Reading a nanobody interface, one design at a time

The target is a p2 response regulator binding domain-containing protein from Desulfosporosinus lacus, possibly just one domain of it: MMLKQAKNMEREYCITIHFEESGEADNEKALLLLYCMMKFADIIHYYPTDLVSDKECARIIKEEGFRIQFKTRYEPYELRAFFSKKCSFDIDVGI

The starting binder is a nanobody of 124 residues: QVQLVESGGGLVQAGGSLKVSCAASGRTLSDYLVAWFRQAPGKEREFVSGISWSGSTLYADSVKGRFTISRDNTKNTVSLQMDSLKPEDTAVYYCAADVVVVDDDGDPVFKEYWGQGTQVTVSS

This is the structural model for those sequences.
């Protein structure tokens, strides 16, 4: 008798993050945000992809935001709790 | 409930290699995000590298291409292989482990554990 394991109920999300003004460069904030998100999600893709302090990268983040595609088992309500309580950046989550 | 112990630090010449390891007791690390941070004298602690429960990795730009993070669930360890070391890599290296738990209000929160650190010194 083979028992099938239920597949992990993962959901895929795409969000855009707009950082508020601070003393840190936006590419450094983006790296720390990715680290924070790895606690609850698998990062699939992010843009801009070169977070080394390039003026073009910082300009793109400032003008268009930092785009992240990820998957996680958590539902949108739980994600709002993660972002609002546990990530110390002011972010606009389009979930 | 999770105890983390770093090992493998020491003195190495510039251009050399060193491997630091983080061993866990109390709980398996297989469900944890595990990361390395470092702190040099007079500086803020900074992120170095992380490995997720699924094996995905992230590196700070300053170490990308030189450092490799890996997980060995059979030994319940996470290691950081550090190649092409530079004097600016001199620091105390800390292991951290994170997992999501539910708090008293039923909300998901992070639970974070830290090791005591291991000194890495790179001489010129």
């Amino acid at each position: 008798m083979m028992l099938k394991q239920a597949k992990n109920m993962e959901r895929e999300y795409c969000i855009t993050i707009h950082f508020e003004e601070s003393g840190e460069a936006d590419n450094e904030k983006a790296l720390l945000l990715l680290y924070c998100m790895m606690k609850f999600a698998d990062i699939i893709h992010y843009y801009p992809t070169d977070l080394v302090s390039d003026k073009e990268c910082a300009r793109i983040i400032k003008e268009e935001g930092f785009r992240i595609q990820f998957k996680t088992r958590y539902e949108p309500y739980e994600l709002r709790a993660f972002f609002s309580k546990k990530c110390s950046f002011d972010i606009d989550v389009g979930i | 409930q999770v105890q983390l112990v770093e090992s493998g630090g020491g003195l190495v010449q510039a251009g050399g290699s060193l491997k630091v390891s983080c061993a866990a007791s109390g709980r398996t690390l297989s469900d944890y995000l595990v990361a390395w941070f470092r702190q040099a004298p007079g500086k803020e602690r900074e992120f170095v590298s992380g490995i997720s429960w699924s094996g995905s990795t992230l590196y700070a730009d300053s170490v990308k291409g030189r450092f490799t993070i890996s997980r060995d669930n059979t030994k319940n360890t996470v290691s950081l292989q550090m190649d092409s070391l530079k004097p600016e890599d001199t620091a105390v290296y800390y292991c951290a482990a994170d997992v999501v738990v539910v708090d008293d209000d039923g909300d998901p929160v992070f639970k974070e554990y830290w090791g005591q650190g291991t000194q890495v010194t790179v001489s010129s």

The site centers on the target's helical stretch from Leu31 to Phe40, which offers greasy side chains around Tyr35, Met38 and Lys39. The binder's CDR2 loop reaches neighboring Asp42, while CDR3 extends toward Glu78, Phe82 and Lys86.

All structures and binding outcomes here come from computation, and none from measurement. Numbering is sequential along each chain, with no antibody scheme. Replaced residues always belong to the binder, and the partners they touch to the target. Each design is compared with the working design, the best so far, which changes only when a replacement is said to be kept.

Problem. What follows from Ser52Ala + Leu58Met + Tyr59Phe + Val109Thr? In CDR2, Ser52 grazes Met38 and Asp42, Leu58 nestles against Leu31, Leu34, Tyr35 and Met38, and Tyr59 skims Leu31. In CDR3, Val109 rests on Lys86.

Solution. This design is expected to reduce affinity greatly, and it has no reliable binding arrangement. Flexible methionine may fill the leucine's hydrophobic patch less well, but four simultaneous replacements leave the cause open.

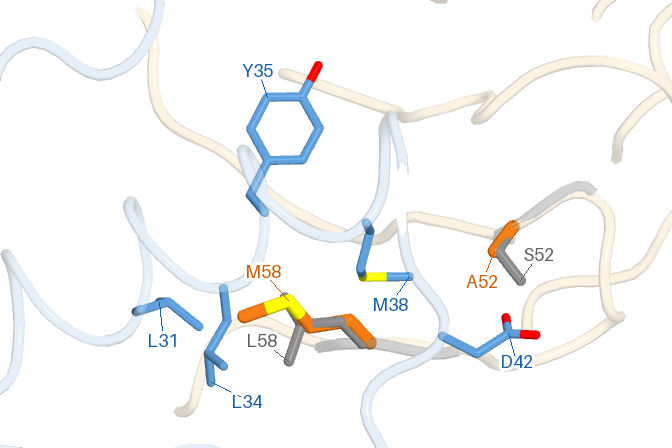
Leu58Met and Ser52Ala overlaid on the earlier pose near Leu31, Tyr35, Met38 and Asp42, with old side chains gray, new ones orange and target residues blue. These views use one predicted model apiece and draw its polar contacts as dashes; some don't hold up in repeat predictions, and the text doesn't count them.

Problem. How does Asp98Gln + Phe110Trp fare? Both lie in CDR3, where Asp98 hydrogen-bonds to Tyr35 and touches Lys39, and Phe110 sits among Cys36, Lys39, Phe40, Phe82 and Lys86.

Solution. The pair is expected to reduce affinity, and the binder's placement becomes uncertain. Both side chains grow, so glutamine may overshoot Tyr35, or tryptophan may crowd the pocket.

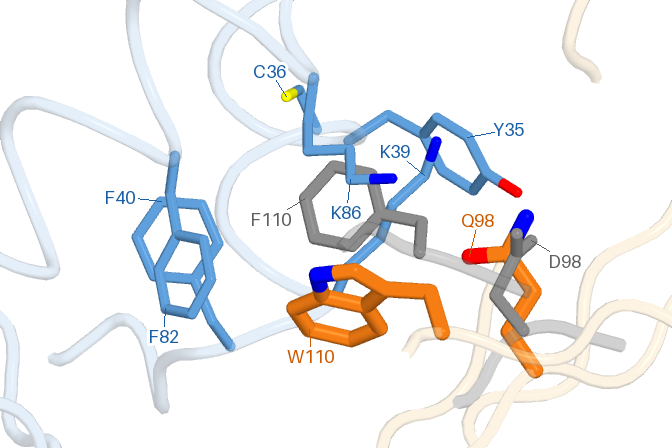
Phe110Trp and Asp98Gln with the target's Tyr35, Lys39, Phe40 and Phe82.

Problem. What about Leu33Tyr + Trp53Lys + Leu58Ile + Pro108Ala? Leu33, in CDR1, lies against Tyr35, Met38 and Lys39, while Trp53 brushes Glu10 and Asp42. Leu58 covers its hydrophobic patch, and Pro108 meets Glu78 and Phe82.

Solution. A large reduction in affinity is expected, with no trustworthy pose to inspect. Extra bulk at 33, altered branching at 58 or a looser CDR3 without proline could each contribute.

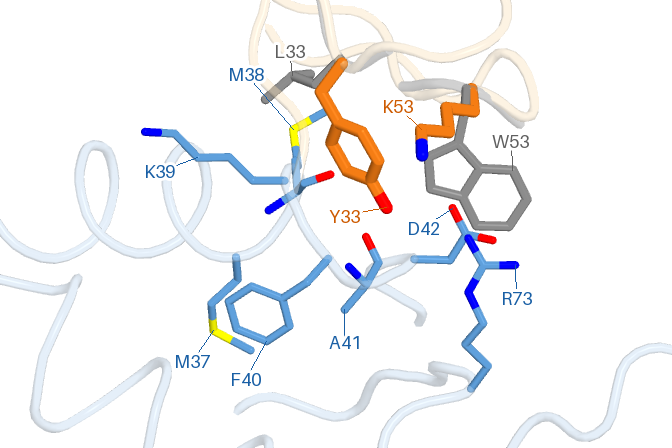
Leu33Tyr and Trp53Lys overlaid on the earlier pose beside the target's Met38, Lys39 and Asp42.

Problem. What does Ser56Ile do alone? This CDR2 serine makes only glancing contact with Met38 and Asp42.

Solution. It is expected to reduce affinity. Isoleucine adds a faint touch on Ile43 without settling against anything. It probably brings grease next to a charged carboxylate while offering no hydrogen bond in return.

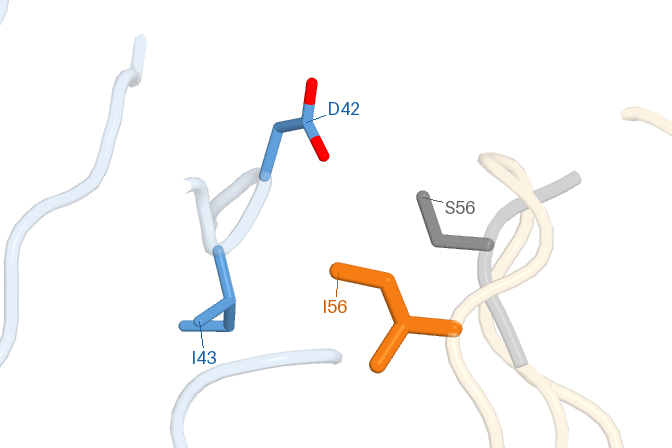
Ser56Ile beside the target's Asp42 and Ile43.

Problem. Where does Leu33Arg + Ser54Ile lead? Leu33 contacts Tyr35, Met38 and Lys39, and Ser54, in CDR2, hydrogen-bonds to Asp42.

Solution. Affinity is expected to fall sharply, and no convincing complex emerges. Arginine would put positive charge beside Lys39, and isoleucine cannot supply the serine's hydrogen bond. Either might be responsible.

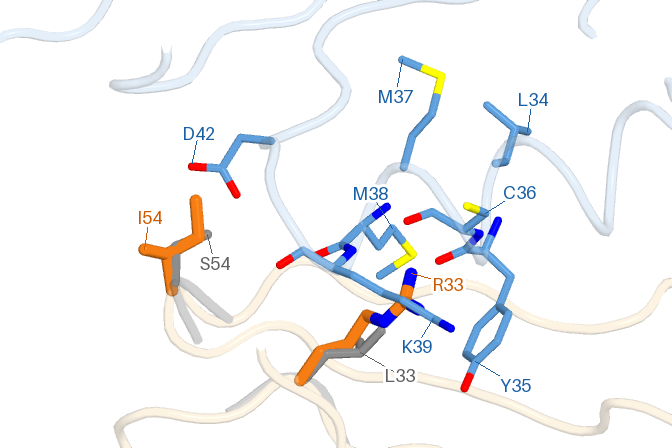
Leu33Arg and Ser54Ile overlaid on the earlier pose near the target's Tyr35, Lys39 and Asp42.

Problem. What comes of Gly50Glu + Trp53Asn + Pro108Ile + Phe110Val? Gly50 just reaches Met38, and Trp53 skims Glu10 and Asp42. Pro108 and Phe110 both lean on Phe82, the latter from within its pocket.

Solution. Together they are expected to reduce affinity greatly, leaving the pose unresolved. Glutamate may be too large and charged for the space beside Met38, and valine too small for the pocket.

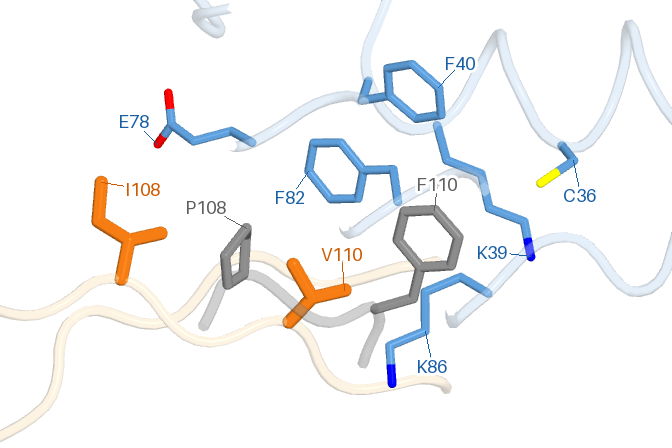
Phe110Val and Pro108Ile overlaid on the earlier pose by the target's Phe40, Glu78 and Phe82.

Problem. What happens with Ser52Asn alone? The serine hardly reaches Met38 and Asp42.

Solution. This replacement is expected to enhance affinity, and it is kept. Asn52 lies against Met38 and hydrogen-bonds to both Asp42 and the backbone of Ala41. Its amide apparently spans a gap that the shorter serine leaves open.

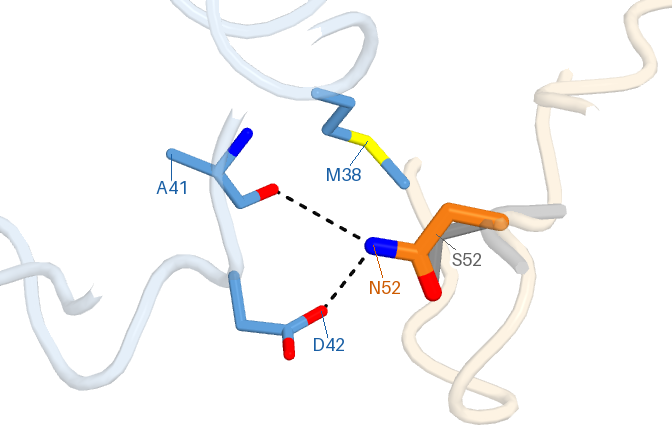
Ser52Asn with the target's Met38, Ala41 and Asp42.

Problem. How does Trp53Ser + Asp98Gly compare? In the working design, Trp53 now lies along Met38, Lys39, Phe40 and Ala41. Asp98 hydrogen-bonds to Tyr35 and forms a salt bridge with Lys39.

Solution. The expected result is a large loss of affinity, without a dependable pose. Glycine gives up both polar links and may loosen CDR3, though its effect cannot be separated from that of removing the tryptophan.

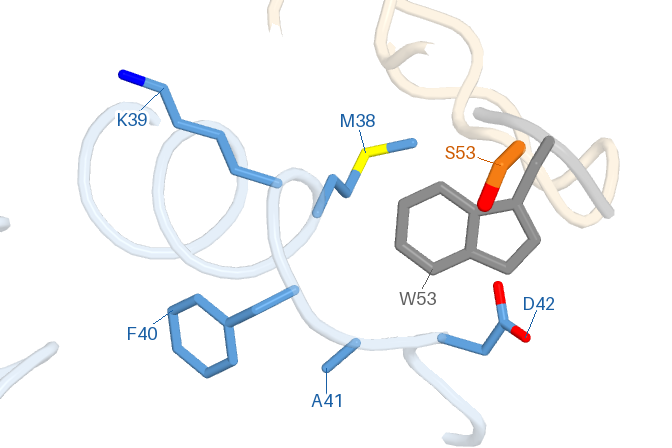
Trp53Ser overlaid on the earlier pose alongside target residues Met38 through Asp42.

Problem. What of Ser56Gln + Asp98Asn? Ser56 still grazes Met38 and Asp42, and Asp98 holds Tyr35 and Lys39.

Solution. The pair is expected to enhance affinity, and both replacements are kept. Gln56 settles against Asp42 and Ile43 and hydrogen-bonds to the Ile43 backbone, which isoleucine's side chain could not do. Asn98 retains the Tyr35 bond and touches Lys39 without the salt bridge. The binder's framework Asp61 loses contact with Leu51 and its bond to the Val52 backbone. Glutamine's polar reach is a plausible source of the gain.

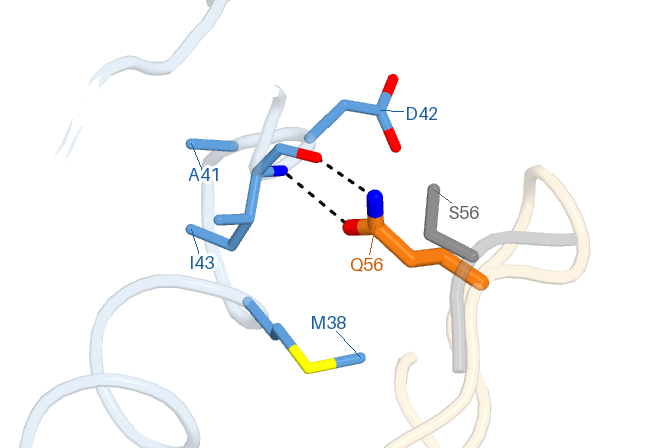
Ser56Gln beside the target's Met38, Ala41, Asp42 and Ile43.

Problem. What is the effect of Leu58Val + Phe110Val? Leu58 spans Leu31, Leu34, Tyr35 and Met38, while Phe110 contacts Cys36, Lys39, Phe40, Phe82 and Lys86.

Solution. These are expected to reduce affinity greatly. Val58 reaches only Met38, and Val110 only Lys39 and Phe82. Being hydrophobic seems insufficient when a side chain is too short to fill the space.

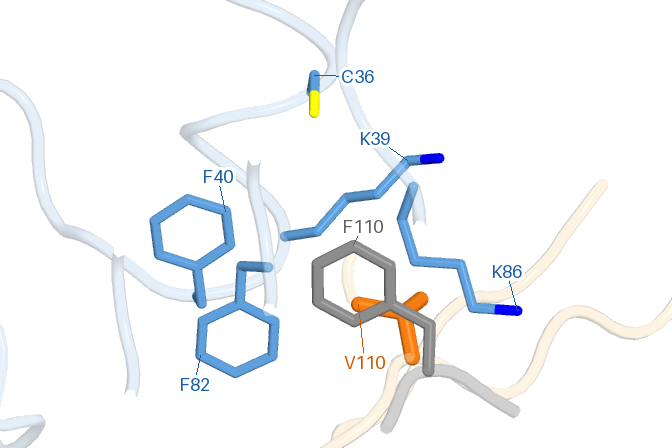
Phe110Val among the target's Cys36, Lys39, Phe40, Phe82 and Lys86.

Problem. What results from Leu33Phe + Asn52Phe + Asn98Ser + Glu112Ser? Leu33 touches Tyr35, Met38 and Lys39. Asn52 bonds to Asp42 and Asn98 to Tyr35, while Glu112, in CDR3, brushes Tyr35 and Lys39.

Solution. Expected affinity drops steeply, and the binder adopts a different pose. Phe33 meets Leu32 and Tyr35, Phe52 meets Tyr35 and Met38, Ser98 bonds to the Leu32 backbone, and Ser112 grazes Leu32. These contacts apparently cannot make up for the two original hydrogen bonds.

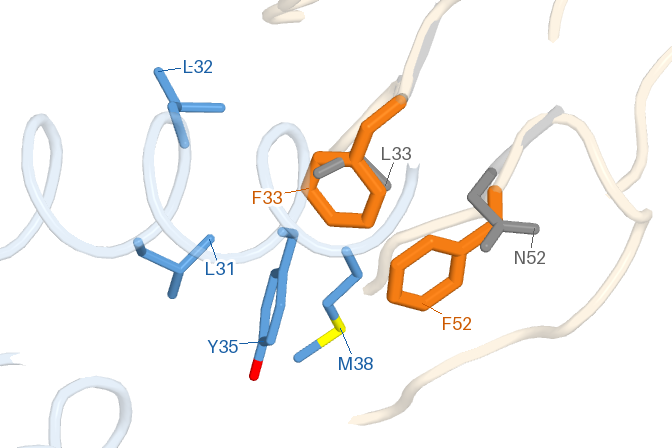
Leu33Phe and Asn52Phe near the target's Leu32, Tyr35 and Met38, with the old binder overlaid on the new pose.

Problem. What do Leu33Val + Gly50Ser + Trp53Ser + Val102Arg bring? Leu33 contacts Tyr35, Met38 and Lys39, and Gly50 skims Met38. Trp53 rests on Lys39, Phe40 and Ala41, while Val102, in CDR3, has no lasting partner.

Solution. This design is expected to enhance affinity, and all four are kept. Val33 touches only Lys39 and Ser53 lets go of the target, but Ser50 fits against Tyr35 and Met38, and Arg102 forms a salt bridge with Glu78. Those gains may outweigh the losses, although none is isolated. Trp53 is evidently dispensable here, which points suspicion toward glycine in the earlier Trp53Ser + Asp98Gly.

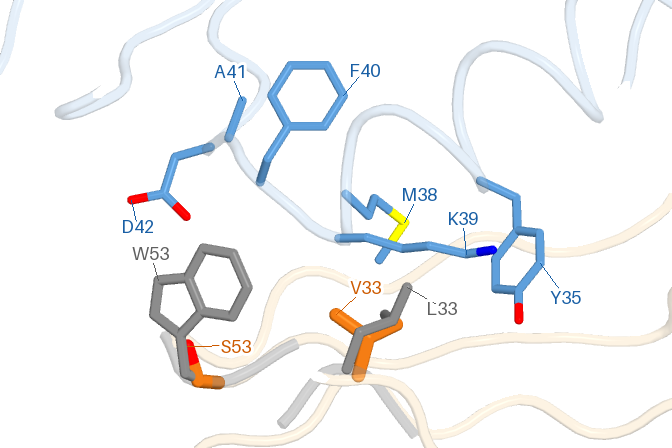
Leu33Val and Trp53Ser near the target's Tyr35, Met38, Lys39 and Phe40.

Problem. What if four starting residues return, through Val33Leu + Ser50Gly + Gln56Ser + Asn98Asp? Val33 touches Lys39, Ser50 meets Tyr35 and Met38, Gln56 bonds to the Ile43 backbone, and Asn98 to Tyr35.

Solution. Reverting them is expected to reduce affinity greatly. Leu33 regains Tyr35 and Met38, Asp98 keeps the Tyr35 bond, and the binder's Asn52 and Asp61 recover backbone bonds. However, positions 50 and 56 retreat to faint contact, and the binder's Val100 leaves Phe40. The lost interactions seem to matter more than the recovered ones.

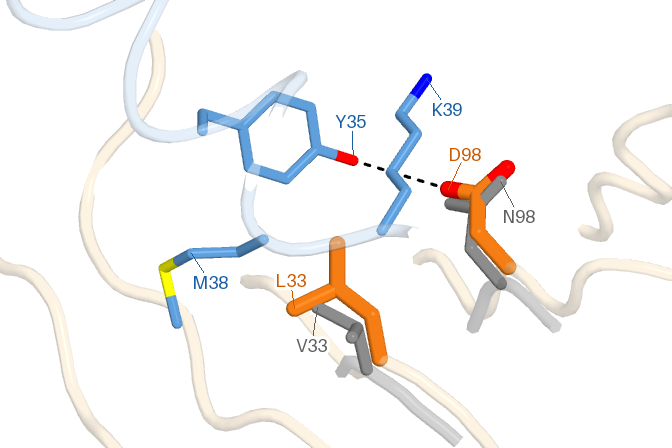
Val33Leu and Asn98Asp with the target's Tyr35, Met38 and Lys39.

Problem. How does the binder respond to Ser50Asp + Leu58Arg? Both old residues contact Tyr35 and Met38, and Leu58 also covers Leu31 and Leu34.

Solution. A steep decline in affinity is expected, and no pose can be trusted. Both replacements bring charge to a largely nonpolar surface, where shedding water is probably costly.

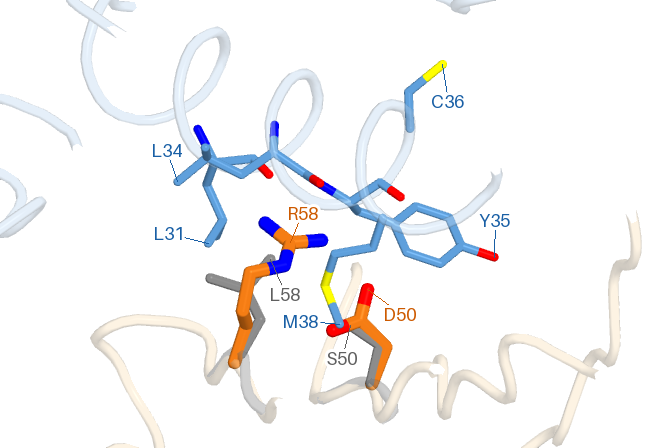
Leu58Arg and Ser50Asp overlaid on the earlier pose near the target's Leu31, Leu34, Tyr35 and Met38.

Problem. What about Ile51Trp + Val100Leu? Ile51, in CDR2, brushes Met38, while Val100, in CDR3, sits against Phe40, Tyr74 and Phe82.

Solution. The two are expected to reduce affinity. Each retains its partners, yet the binder's Phe110 loses Cys36 and Phe82. The larger leucine may nudge that ring out of place, though tryptophan could also contribute.

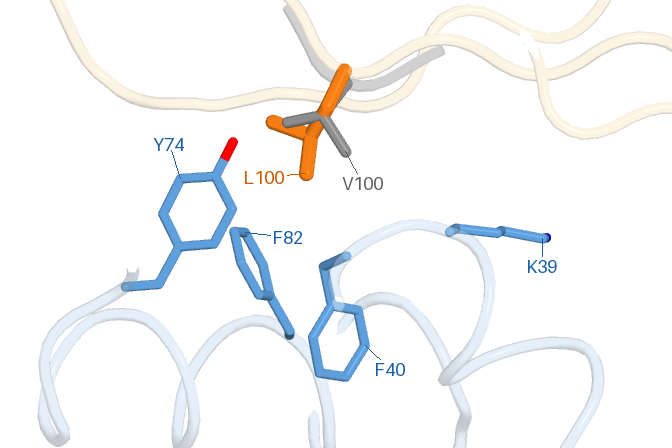
Val100Leu with the target's Lys39, Phe40, Tyr74 and Phe82.

Problem. What follows from Ser50Arg + Ser54Leu + Leu58Lys + Phe110Trp? Ser50 and Leu58 cover Tyr35 and Met38, Ser54 bonds to Asp42, and Phe110 occupies its pocket.

Solution. This combination is expected to reduce affinity severely, with no credible arrangement of the complex. It charges the hydrophobic patch, removes a hydrogen bond and enlarges the pocket's occupant, so several explanations compete.

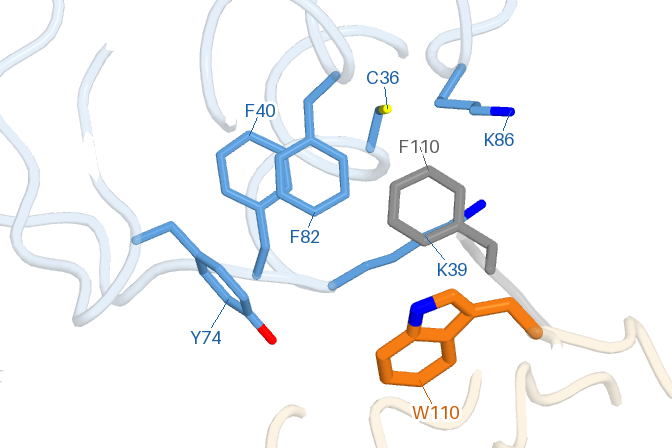
Phe110Trp overlaid on the earlier pose among the target's Cys36, Phe40, Phe82 and Lys86.

Problem. What does Gln56Ser do by itself? Glutamine lies against Asp42 and Ile43 and bonds to the Ile43 backbone.

Solution. It is expected to reduce affinity. Serine merely grazes Met38. This single replacement isolates the value of Gln56, and since isoleucine also fared poorly here, the position seems to need both length and a polar tip.

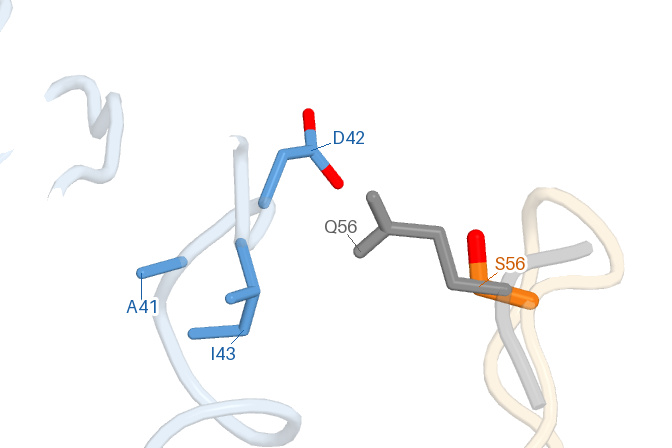
Gln56Ser beside the target's Ala41, Asp42 and Ile43.

Problem. How does Val33Phe + Gln56Ser + Val99Ile + Arg102Tyr fare? Val33 touches Lys39, Gln56 holds Ile43, Val99 has no steady partner, and Arg102 pairs with Glu78.

Solution. Affinity is expected to fall greatly. Phe33 adds Tyr35 and Met38, but the binder's Phe47 loses Leu31 and its Ser50 loses Tyr35, suggesting crowding. Ser56 gives up the backbone bond, Ile99 stays unengaged, and Tyr102 trades the salt bridge for a hydrogen bond and packing with Glu78. Gln56Ser probably explains only part of the drop.

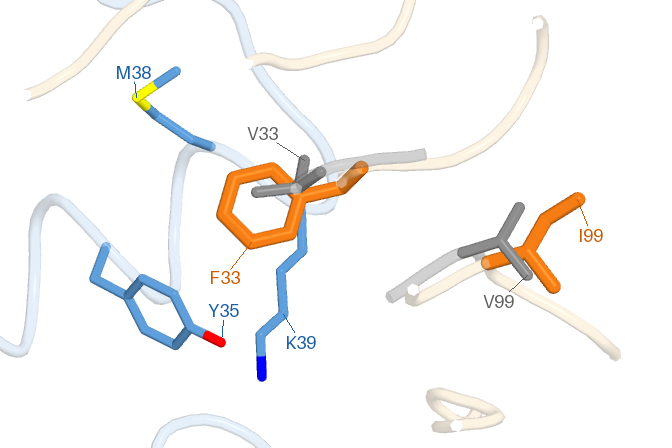
Val33Phe and Val99Ile with the target's Tyr35, Met38 and Lys39.

The best design overall carries Leu33Val + Gly50Ser + Ser52Asn + Trp53Ser + Ser56Gln + Asp98Asn + Val102Arg. Its interface is confidently modelled, and it is expected to enhance affinity greatly over the start.

Its sequence is: QVQLVESGGGLVQAGGSLKVSCAASGRTLSDYVVAWFRQAPGKEREFVSSINSSGQTLYADSVKGRFTISRDNTKNTVSLQMDSLKPEDTAVYYCAANVVVRDDDGDPVFKEYWGQGTQVTVSS

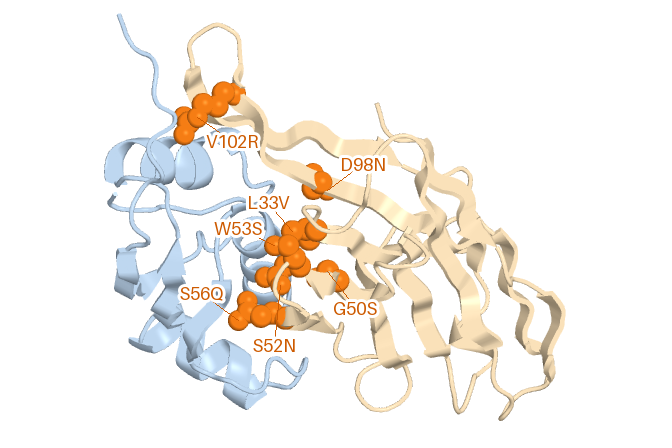
The whole final complex, with the target pale blue, the binder pale orange and side chains that differ from the start as orange spheres.

What does this target want? Along the helix bearing Tyr35 and Met38, the predictions favor the binder's Leu58, supported by Ala35, Phe37 and Phe47, with small residues at 33 and 50 and Asn98 bonding to Tyr35. Around the target's Phe40 and Phe82, they favor the binder's Phe110 flanked by Val100 and Pro108, with Arg102 reaching Glu78. At the target's Asp42 and Ile43, they favor neutral hydrogen-bond donors of suitable length: the binder's Asn52, Ser54 and Gln56. Single replacements support Asn52 and Gln56, while the other preferences are inferred from combinations and contacts.

The predictions argue against charge at binder positions 50 and 58, greasy side chains at 52, 54 and 56, aromatic bulk at 33, and either shrinking or enlarging Phe110.